# Designing a nanobody against an HNH domain-containing protein from Flavobacteriaceae

Target, HNH domain-containing protein: MRVSISEESHFIAHYLAKYADSYETLNLGNNTQTHNAICEVLDITESSFRRLRDEYDGFYENRKGFPNPESRKSRVEYKSRFENIEQKEYLREIKSILLKNKIDIKYDEINLEESLYEGGKVRIEINRYERSTKAKKECLKHYGRKCVLCGFEDKNSKYTNIEIIEVHHLKPISEINEEYIVNPIEDLRPVCPNCHRALHSKVPAYSIEELKIVLNNNC

Starting binder, a nanobody (VHH) numbered sequentially along the chain: QVQLVQSGGGLVQAGGSLRLSCAASVRLYRIYIMGWYRQAPGKQRELVADINNGGSTNYADSGKGRFTISRDNAKNTVYLQMNRLKPEDTAVYYCHAEQVLFPSDEAWGQGTQVTVSS

Predicted complex (target, then binder):
Amino acid sequence: MRVSISEESHFIAHYLAKYADSYETLNLGNNTQTHNAICEVLDITESSFRRLRDEYDGFYENRKGFPNPESRKSRVEYKSRFENIEQKEYLREIKSILLKNKIDIKYDEINLEESLYEGGKVRIEINRYERSTKAKKECLKHYGRKCVLCGFEDKNSKYTNIEIIEVHHLKPISEINEEYIVNPIEDLRPVCPNCHRALHSKVPAYSIEELKIVLNNNC
Amino acid sequence: QVQLVQSGGGLVQAGGSLRLSCAASVRLYRIYIMGWYRQAPGKQRELVADINNGGSTNYADSGKGRFTISRDNAKNTVYLQMNRLKPEDTAVYYCHAEQVLFPSDEAWGQGTQVTVSS
């Protein structure tokens, strides 16, 4: 049985189909580079994503898409939801989707991936241990949205309607290069952005215990 | 998760007017459909009016011609203007929103009582 295609995949594929300048405005490189970057972020195969874009291309005139676009009822429904969003707002939301996933990965991989971001080419070395947003959601559901280092909670702050608590992988990703299944309770901890950046201020990253000692010594 | 905060409502004499407001916790470009349902005692919750992100409106027959729904993206708010109110319009009114992404994660407001006296 095939895995269901995410709504974010539909959202981005529709943008690429609707706007003649979509690849330029996304600024992720040529068409192949753009698809690869999106597929790595959204955990979808390039062939599946390209097929999805071809289905939405059928509604528009920018490329020859698959014929009879109206026959695919789910695509008609998604198109109707997305088509009235102004292009600038549409692009802003796409970048938010891509950046949110990149930010989670970037904080865990910041010292390894900075050079790959240059040149208008987004290449995210998505460690397979952290590709699943499901593991991150389970971590936050279990521990709550409270930083294990400083106790900050976004829920009871000026950020209460903005989800800014992040997850930190307890073992450095560079030390885990075998087949490894992330345990969201044992392997991940919630941290605020300040503490998350502090954890990665050196290579290898501080452990939680090391950083607690450093932070307590500043009293 | 989208939160909806309702305002307006209350007691009004028949023939009067009320304006209901519903503010969303997210920018409205993330909302596909937003609107109002109502439920009178012993009745099923029924659609009153909704508006989509393209400006298309849908009105139930009971309020058609008397009610106007509008969407103000700058204020993250949808309004229901109810004119020539009748005792039959007495109900609890609930704001409802369906997002562009993840439509199954719909949101409901807390409800507001509208009472139309004869």

Every structure and outcome here is computed, from a model's own score of the interface; nothing has been measured.

## 1. p.Arg30Lys and p.Gln99Ser

This variant pairs a CDR1 mutation, p.Arg30Lys, with a CDR3 mutation, p.Gln99Ser. It is far less likely to bind, by the model, and the starting design remains the template. There, Arg30 only grazes the target's Glu93, while Gln99 gives a backbone hydrogen bond to the target's Arg81. In the variant, neither new residue is placed reliably enough for its contacts to be read. Lysine keeps the positive charge and serine still has a backbone to offer, so simple chemistry does not explain the size of the loss, and the pair cannot be separated.

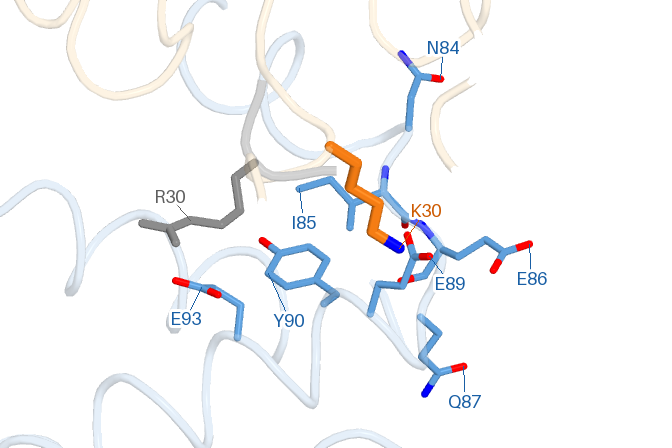
Close-up of p.Arg30Lys with the old side chain in gray, the new one in orange and target residues, including Glu89 and Glu93, in blue; the variant is laid onto the earlier design's pose. The close-ups each come from a single predicted structure, whose polar contacts are dashed; the text counts only contacts that most of the models share.

## 2. p.Phe102Tyr and p.Pro103His

Both mutations fall in CDR3: p.Phe102Tyr and p.Pro103His. Together they are predicted to be harmless, leaving the design about level with the template, which stays unchanged. Phe102 packs against the target's Glu7 and Glu8 and gives a backbone hydrogen bond to Glu7. Tyr102 keeps that backbone bond and the packing on Glu8, loses the packing on Glu7, and adds a side-chain hydrogen bond to Glu8. Pro103 packs on the target's Arg81; His103 does too, and also hydrogen-bonds to Glu7. Polar groups plausibly suit this acidic patch, though the new bonds bring no clear predicted gain.

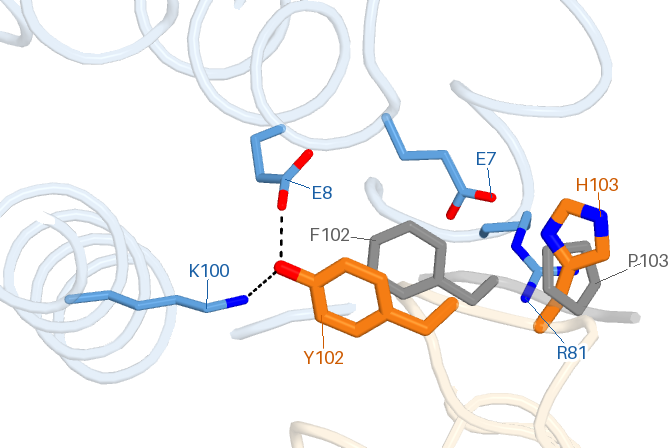
Close-up of p.Phe102Tyr and p.Pro103His with the target's Glu7, Glu8 and Arg81.

## 3. p.Gln99Ser and p.Pro103His

Here CDR3 carries p.Gln99Ser and p.Pro103His, with Phe102 left in place. The modelled interface deteriorates, plainly but not drastically, and the template stands. Ser99 preserves the backbone hydrogen bond to the target's Arg81, as expected of a contact that does not use the side chain. His103 gains a backbone hydrogen bond to Glu7 but gives up the packing that Pro103 has on Arg81. That lost packing may contribute, but the contacts do not settle which mutation is responsible.

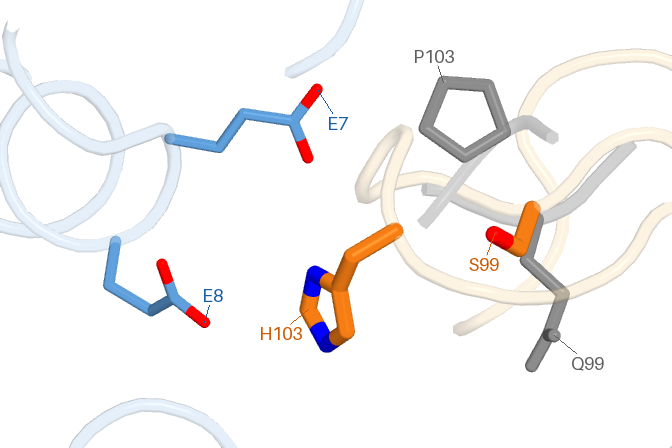
Close-up of p.Pro103His and p.Gln99Ser near the target's Glu7 and Glu8, with the old binder laid onto the new pose.

## 4. p.Tyr29Ser, p.Tyr32Arg and p.Pro103Phe

Two CDR1 mutations, p.Tyr29Ser and p.Tyr32Arg, join p.Pro103Phe in CDR3. The result is a large predicted loss, so the template is kept. In it, Tyr29 packs on the target's Glu89, Tyr32 on Ser80 and Arg81, and Pro103 on Arg81. None of the three replacements has a trustworthy placement. One likely factor is charge: Arg32 would put a positive side chain where Tyr32 meets the target's positive Arg81. The small Ser29 and the bulky Phe103 change at the same time, so no single mutation can be blamed.

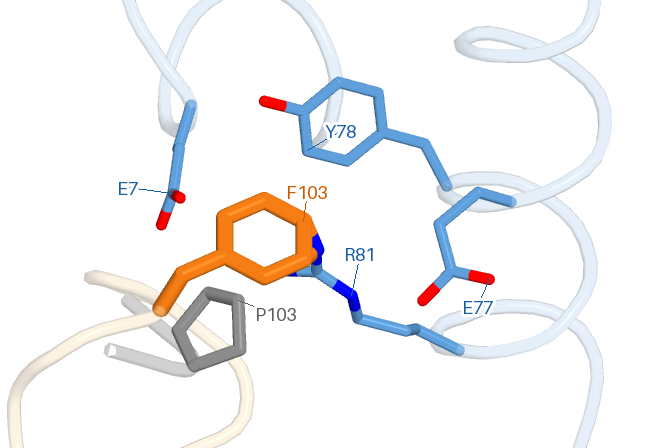
Close-up of p.Pro103Phe with the target's Glu7, Glu77, Tyr78 and Arg81.

## 5. p.Glu98Ser and p.Pro103His

In CDR3, p.Glu98Ser is combined with p.Pro103His. This variant is far less likely to bind, by the model, and is not carried forward. Glu98 forms a salt bridge with the target's Arg81 in the template; the model gives no dependable position for Ser98 or His103. Serine has no charge with which to answer Arg81, which probably matters here. His103 was tolerated alongside Tyr102 in the second variant, so suspicion leans towards position 98, without proof.

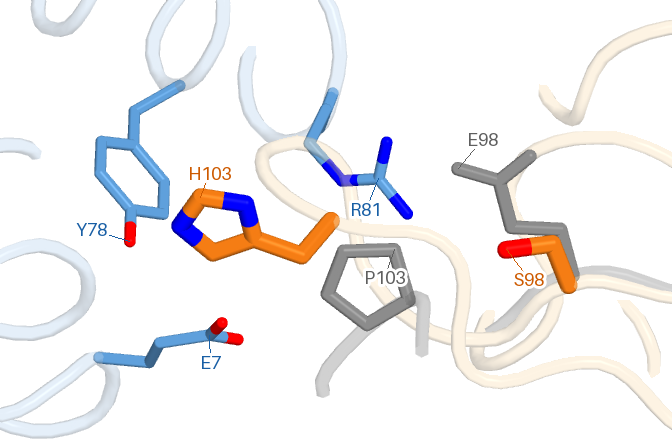
Close-up of p.Pro103His and p.Glu98Ser with the target's Glu7, Tyr78 and Arg81, the variant laid onto the earlier design's pose.

## 6. p.Gln99Ser, p.Phe102Tyr and p.Pro103His

Three neighbouring CDR3 residues change: p.Gln99Ser, p.Phe102Tyr and p.Pro103His. The modelled interface improves, and this variant becomes the new template. Ser99 retains the backbone hydrogen bond to the target's Arg81. Tyr102 packs on Glu7 and Glu8 and hydrogen-bonds to Glu8, while the backbone bond to Glu7 passes from residue 102 to His103. The His103 side chain also hydrogen-bonds to Glu7 and Glu77, and packs on Glu77, Tyr78 and Arg81. Nearby, Leu101 gains Ile97 but loses Phe82, and Val100 loses Phe11.

The third variant differs only in keeping Phe102, and it was predicted to be worse than the starting design. In this setting, then, p.Phe102Tyr is itself predicted to be helpful, probably through its added polar contact with Glu8.

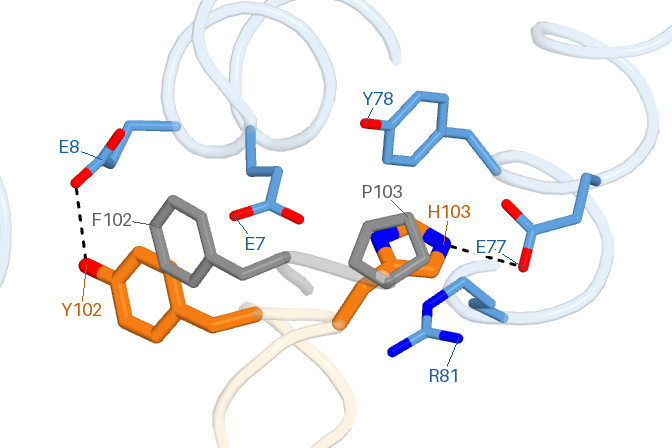
Close-up of p.Pro103His and p.Phe102Tyr with the target's Glu7, Glu8, Glu77, Tyr78 and Arg81.

## 7. p.Tyr29Phe and p.Tyr32Ile

Two CDR1 tyrosines are replaced, by p.Tyr29Phe and p.Tyr32Ile. The pair is predicted to be very harmful, and the template does not move. In that template, Tyr29 packs on and hydrogen-bonds to the target's Glu89, while Tyr32 hydrogen-bonds to Ser80 and packs on Arg81. Neither Phe29 nor Ile32 is confidently positioned. Both lack the hydroxyl group of tyrosine, so the loss of polar contact is a reasonable suspect, though the two positions cannot be judged separately.

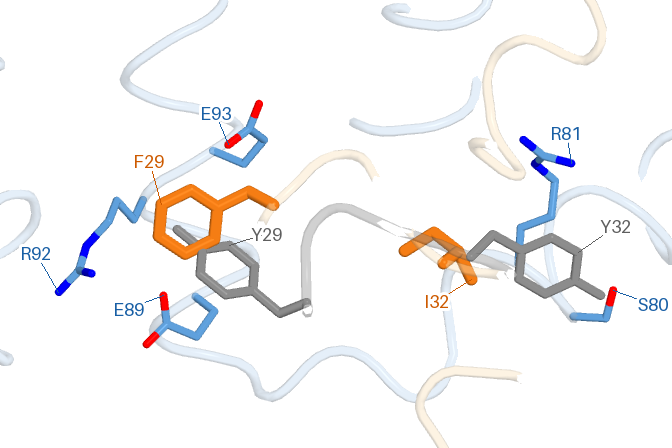
Close-up of p.Tyr29Phe and p.Tyr32Ile with the target's Ser80, Arg81 and Glu89, the variant laid onto the earlier design's pose.

## 8. p.Val100Ile and p.His103Phe

The CDR3 mutations p.Val100Ile and p.His103Phe give a predicted loss, and the template is retained. Ile100 still packs on the target's Phe82 and Ile85 and adds Arg81, but the backbone hydrogen bond that Val100 gives to Arg81 disappears. Phe103 keeps a backbone bond to Glu7 and packs on Glu7, Tyr78 and Arg81, yet has no side-chain hydrogen bonds to Glu7 and Glu77. Phenylalanine cannot replace those polar contacts, which may explain part of the decline; the changed backbone contact at 100 may be another part.

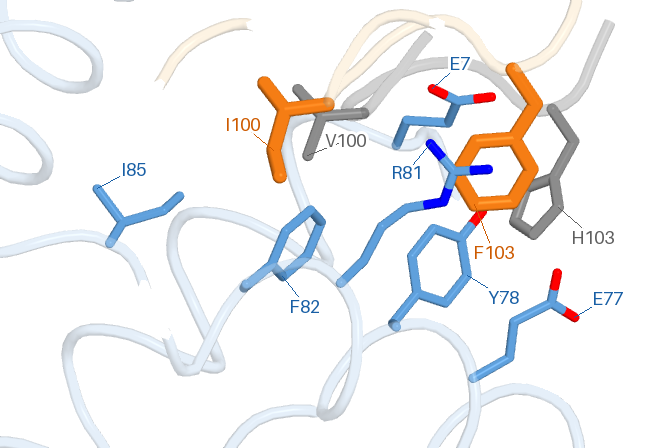
Close-up of p.His103Phe and p.Val100Ile with the target's Glu7, Glu77, Arg81, Phe82 and Ile85.

## 9. p.Glu98Gln and p.His103Phe

With p.Glu98Gln and p.His103Phe in CDR3, the prediction barely shifts: the variant ranks about level with the template, which stays in place. Gln98 exchanges the salt bridge with the target's Arg81 for a hydrogen bond. Phe103 still packs on Glu77, Tyr78 and Arg81 but loses every hydrogen bond that His103 makes. Glutamine is uncharged yet polar, which may be enough to keep Arg81 engaged. The result also shows that losing the bonds of His103 need not be costly in every combination.

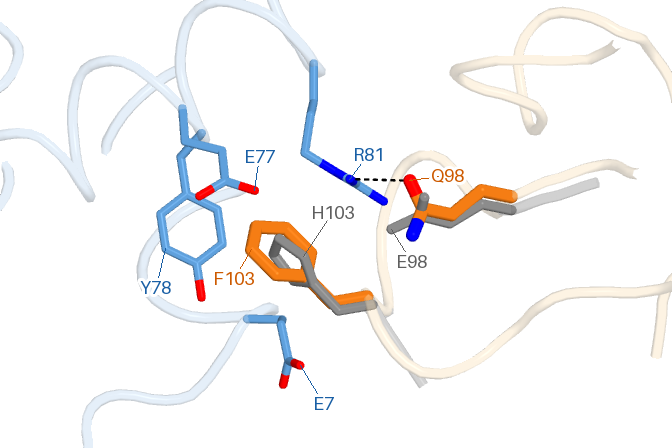
Close-up of p.His103Phe and p.Glu98Gln with the target's Glu7, Glu77, Tyr78 and Arg81.

## 10. p.Tyr29Arg and p.Glu98Asp

This variant joins p.Tyr29Arg in CDR1 to p.Glu98Asp in CDR3. The model predicts a large loss, and the template is unaltered. Tyr29 packs on and hydrogen-bonds to the target's Glu89, and Glu98 pairs with Arg81; after mutation, neither residue has a readable set of contacts. Arginine's charge would seem to suit Glu89, and aspartate keeps the charge of glutamate. Charge alone therefore does not account for the outcome, though the shorter aspartate may reach Arg81 less well.

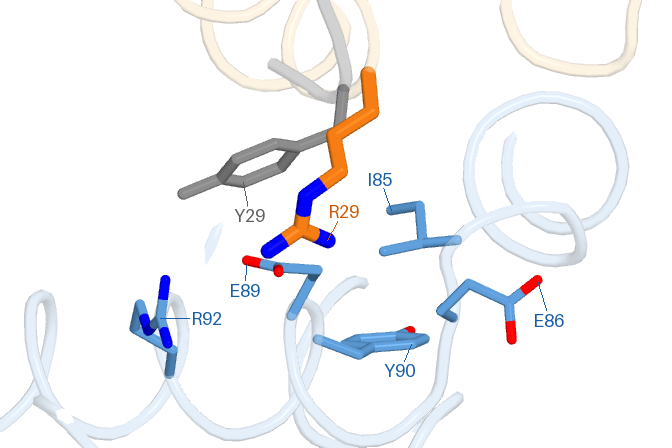
Close-up of p.Tyr29Arg with target residues including Glu86, Glu89 and Arg92, the variant laid onto the earlier design's pose.

## 11. p.Arg30Lys and p.Ile33Arg

Both mutations, p.Arg30Lys and p.Ile33Arg, lie in CDR1. The variant is more likely to bind, by the model, and it replaces the template. Lys30 preserves the salt bridge that Arg30 makes with the target's Glu93, as a like-charged residue can. Position 33 has no steady contact with the target before or after. The visible contacts thus do not explain the gain, and it cannot be assigned to either mutation.

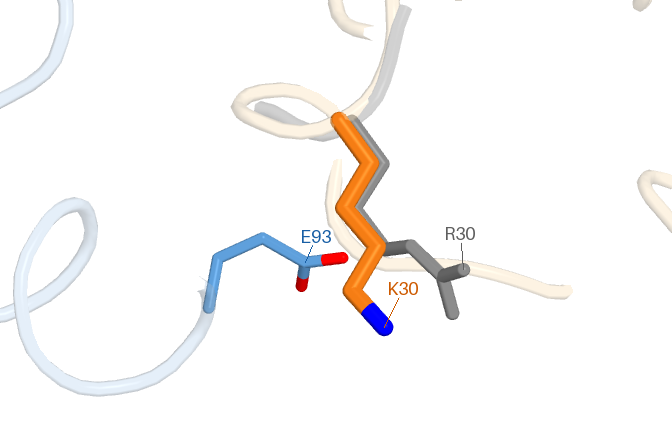
Close-up of p.Arg30Lys with the target's Glu93.

## 12. p.Val100Glu and p.His103Lys

Two charged residues enter CDR3 through p.Val100Glu and p.His103Lys. A large predicted loss follows, and the template holds. Val100 packs on the target's Arg81 and Ile85 and gives a backbone hydrogen bond to Arg81; His103 bonds to Glu7 and Glu77 and packs on Glu77, Tyr78 and Arg81. No firm placement emerges for either substitute. A charged glutamate is probably a poor match for the greasy surroundings of Val100, but Lys103 changes too, so the share of each is unknown.

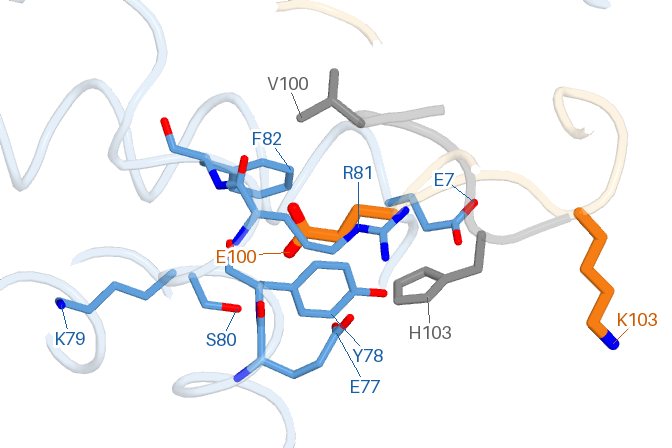
Close-up of p.His103Lys and p.Val100Glu with target residues including Glu7, Glu77, Arg81 and Phe82, the variant laid onto the earlier design's pose.

## 13. p.Lys30Arg, p.Val100Ile and p.Tyr102Phe

One CDR1 mutation, p.Lys30Arg, comes with p.Val100Ile and p.Tyr102Phe in CDR3. The variant is far less likely to bind, by the model, so the template remains. Arg30 keeps the salt bridge to the target's Glu93, and Ile100 keeps the contacts of Val100 while adding Phe82. The visible damage lies elsewhere: Phe102 loses the hydrogen bond to Glu8 and touches Glu7 and Glu8 only lightly, while His103 loses its contacts with Glu77 and Tyr78. The missing tyrosine hydroxyl is a plausible contributor, but the three mutations are not isolated.

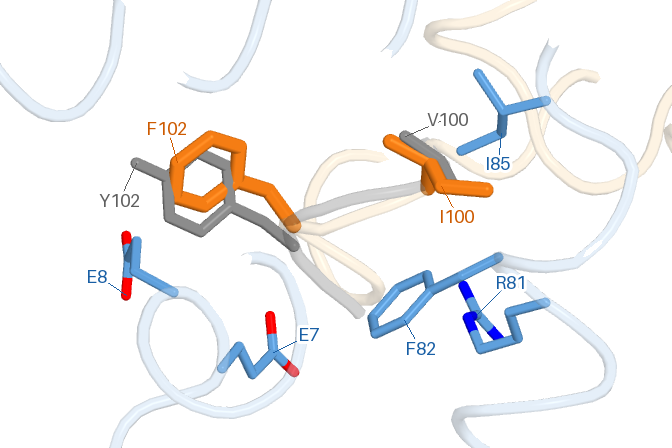
Close-up of p.Val100Ile and p.Tyr102Phe with the target's Glu7, Glu8, Arg81, Phe82 and Ile85, the old binder laid onto the new pose.

## 14. p.Tyr29Trp and p.Leu101Gly

Here p.Tyr29Trp in CDR1 accompanies p.Leu101Gly in CDR3. Together they are predicted to be severely harmful, and the template is kept. Tyr29 packs on the target's Glu89, and Leu101 on Phe11 and Ile97. The positions of Trp29 and Gly101 are both uncertain. Glycine has no side chain to fill the hydrophobic contact made by leucine, a likely part of the loss, while the effect of the larger Trp29 remains unresolved.

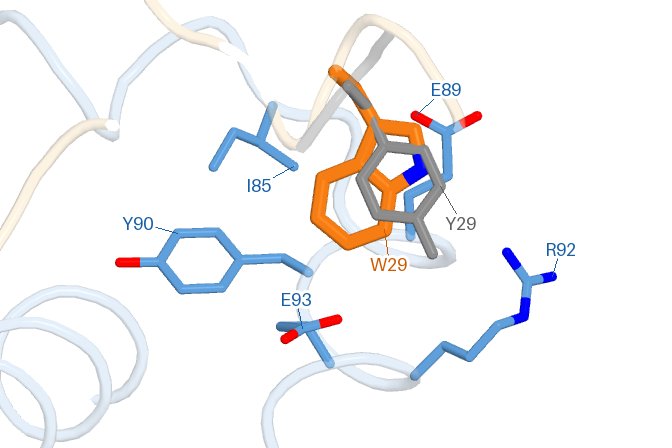
Close-up of p.Tyr29Trp with target residues including Ile85, Glu89 and Glu93, the variant laid onto the earlier design's pose.

## 15. p.Tyr32Asp, p.Asn53Tyr and p.Val100Tyr

One mutation lands in each CDR: p.Tyr32Asp, p.Asn53Tyr and p.Val100Tyr. The modelled interface deteriorates badly, leaving the template as it was. Three contacts with the target's Arg81 are at stake: packing by Tyr32, a hydrogen bond from the Asn53 side chain to its backbone, and both packing and a backbone hydrogen bond from Val100, which also packs on Ile85. None is confidently retained. Replacing compact Val100 with a large tyrosine may crowd the site, but the three effects cannot be untangled.

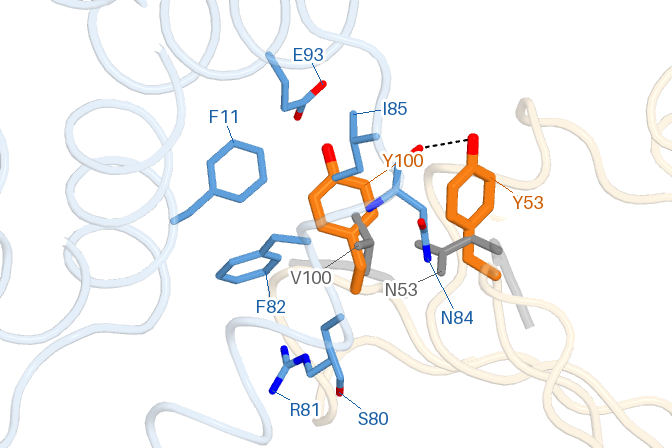
Close-up of p.Val100Tyr and p.Asn53Tyr with target residues including Phe11, Arg81, Phe82 and Ile85.

## 16. p.Arg27Pro and p.Glu106Thr

This variant combines p.Arg27Pro in CDR1 with p.Glu106Thr in CDR3. It brings a predicted gain and becomes the template. Arg27 forms a salt bridge with the target's Glu89, which uncharged Pro27 cannot do; position 106 has no steady target contact in either version. Meanwhile Tyr29 gains packing and a hydrogen bond with Glu93, and Val100 gains packing on Phe82. These new contacts may outweigh the lost salt bridge, but neither mutation can claim the gain alone.

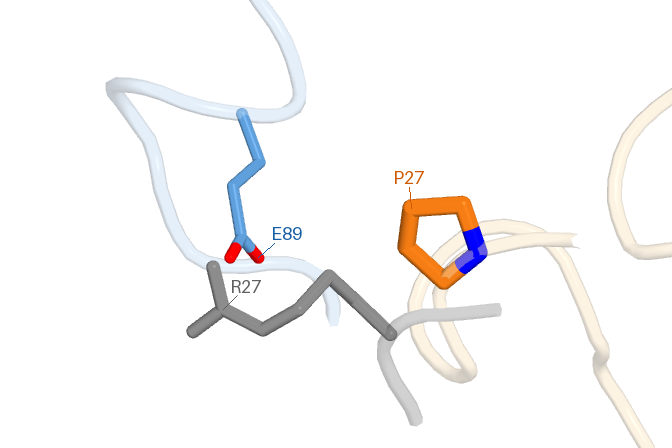
Close-up of p.Arg27Pro with the target's Glu89.

## 17. p.Lys30Asn and p.Ser99Asp

With p.Lys30Asn in CDR1 and p.Ser99Asp in CDR3, the model predicts a large loss, and the template stays. Lys30 makes a salt bridge with the target's Glu93, and Ser99 gives a backbone hydrogen bond to Arg81. The model cannot place either new residue with confidence. Asparagine lacks the positive charge that pairs with Glu93, a probable weakness; the contribution of Asp99 is unclear.

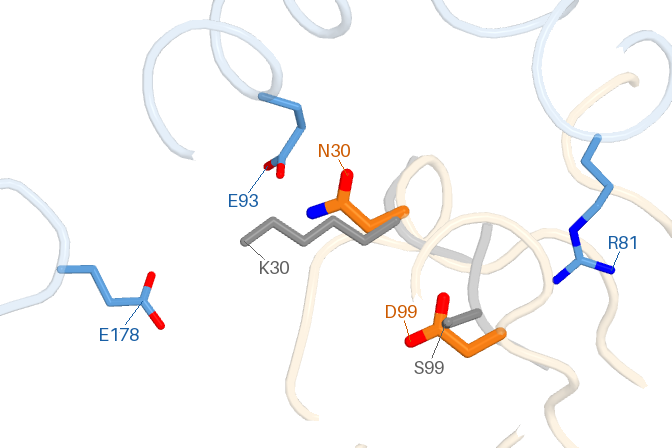
Close-up of p.Ser99Asp and p.Lys30Asn with the target's Arg81, Glu93 and Glu178, the variant laid onto the earlier design's pose.

## 18. p.Gly54Tyr and p.Val100Leu

The last variant puts p.Gly54Tyr in CDR2 and p.Val100Leu in CDR3. It is far less likely to bind, by the model, and is not adopted. Tyr54 packs on the target's Asn84, which Gly54 merely brushes. Leu100 keeps every contact of Val100 and adds Phe11. The one recorded loss nearby is the hydrogen bond from Tyr32 to Ser80. That seems small beside the predicted decline, so the contacts do not explain this result.

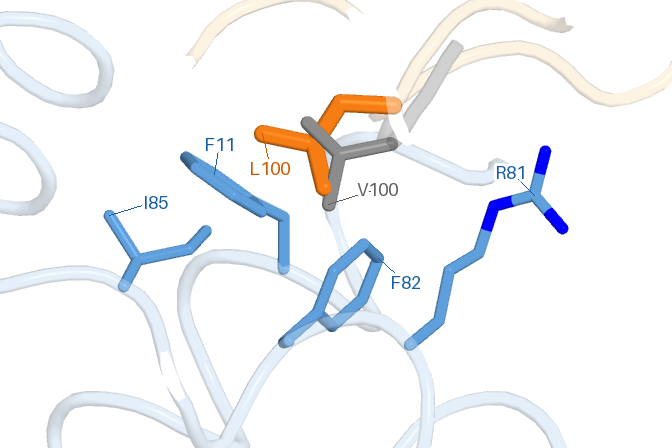
Close-up of p.Val100Leu with the target's Phe11, Arg81, Phe82 and Ile85.

## The final design

The best design overall is the variant with p.Arg27Pro and p.Glu106Thr, which also carries p.Arg30Lys, p.Ile33Arg, p.Gln99Ser, p.Phe102Tyr and p.Pro103His. It is predicted to be far better than the starting design.

Final binder: QVQLVQSGGGLVQAGGSLRLSCAASVPLYKIYRMGWYRQAPGKQRELVADINNGGSTNYADSGKGRFTISRDNAKNTVYLQMNRLKPEDTAVYYCHAESVLYHSDTAWGQGTQVTVSS

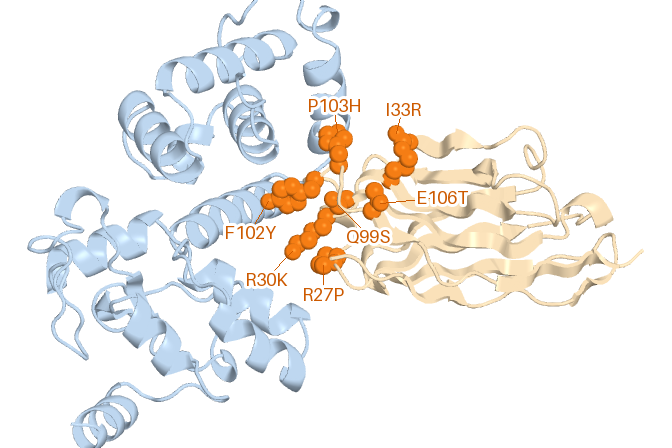
The whole final complex, with the target in pale blue, the binder in pale orange and the side chains that differ from the start as orange spheres.

## What this target wants from a binder

The predictions favor a CDR3 that grips the target's Arg81 while reaching its acidic and hydrophobic neighbours. At 98, glutamate pairs with Arg81 and glutamine is tolerated in one combination; serine and aspartate appear only in much weaker variants. At 100, valine is the best choice seen: isoleucine, leucine, tyrosine and glutamate all accompany losses, though never alone. Leu101 supplies hydrophobic contact with Phe11 and Ile97, and glycine there is a poor bet.

Next to these, Tyr102 and His103 offer polar contacts to Glu7, Glu8 and Glu77. The case for Tyr102 is the clearest, since one comparison isolates it; His103 depends more on its partners. Ser99 works through its backbone, and it too fares differently in different company.

In CDR1, the predictions favor keeping tyrosine at 29 and 32, as every replacement tried comes with a large loss, always alongside other mutations. A positive residue at 30 suits Glu93. In CDR2, Asn53 holds the backbone of Arg81, and a bulky tyrosine at 53 or 54 appears only in failing combinations. Finally, contact counts are an imperfect guide: two of the gains include mutations at positions that never steadily touch the target, and some variants that keep most of their contacts still fall far behind.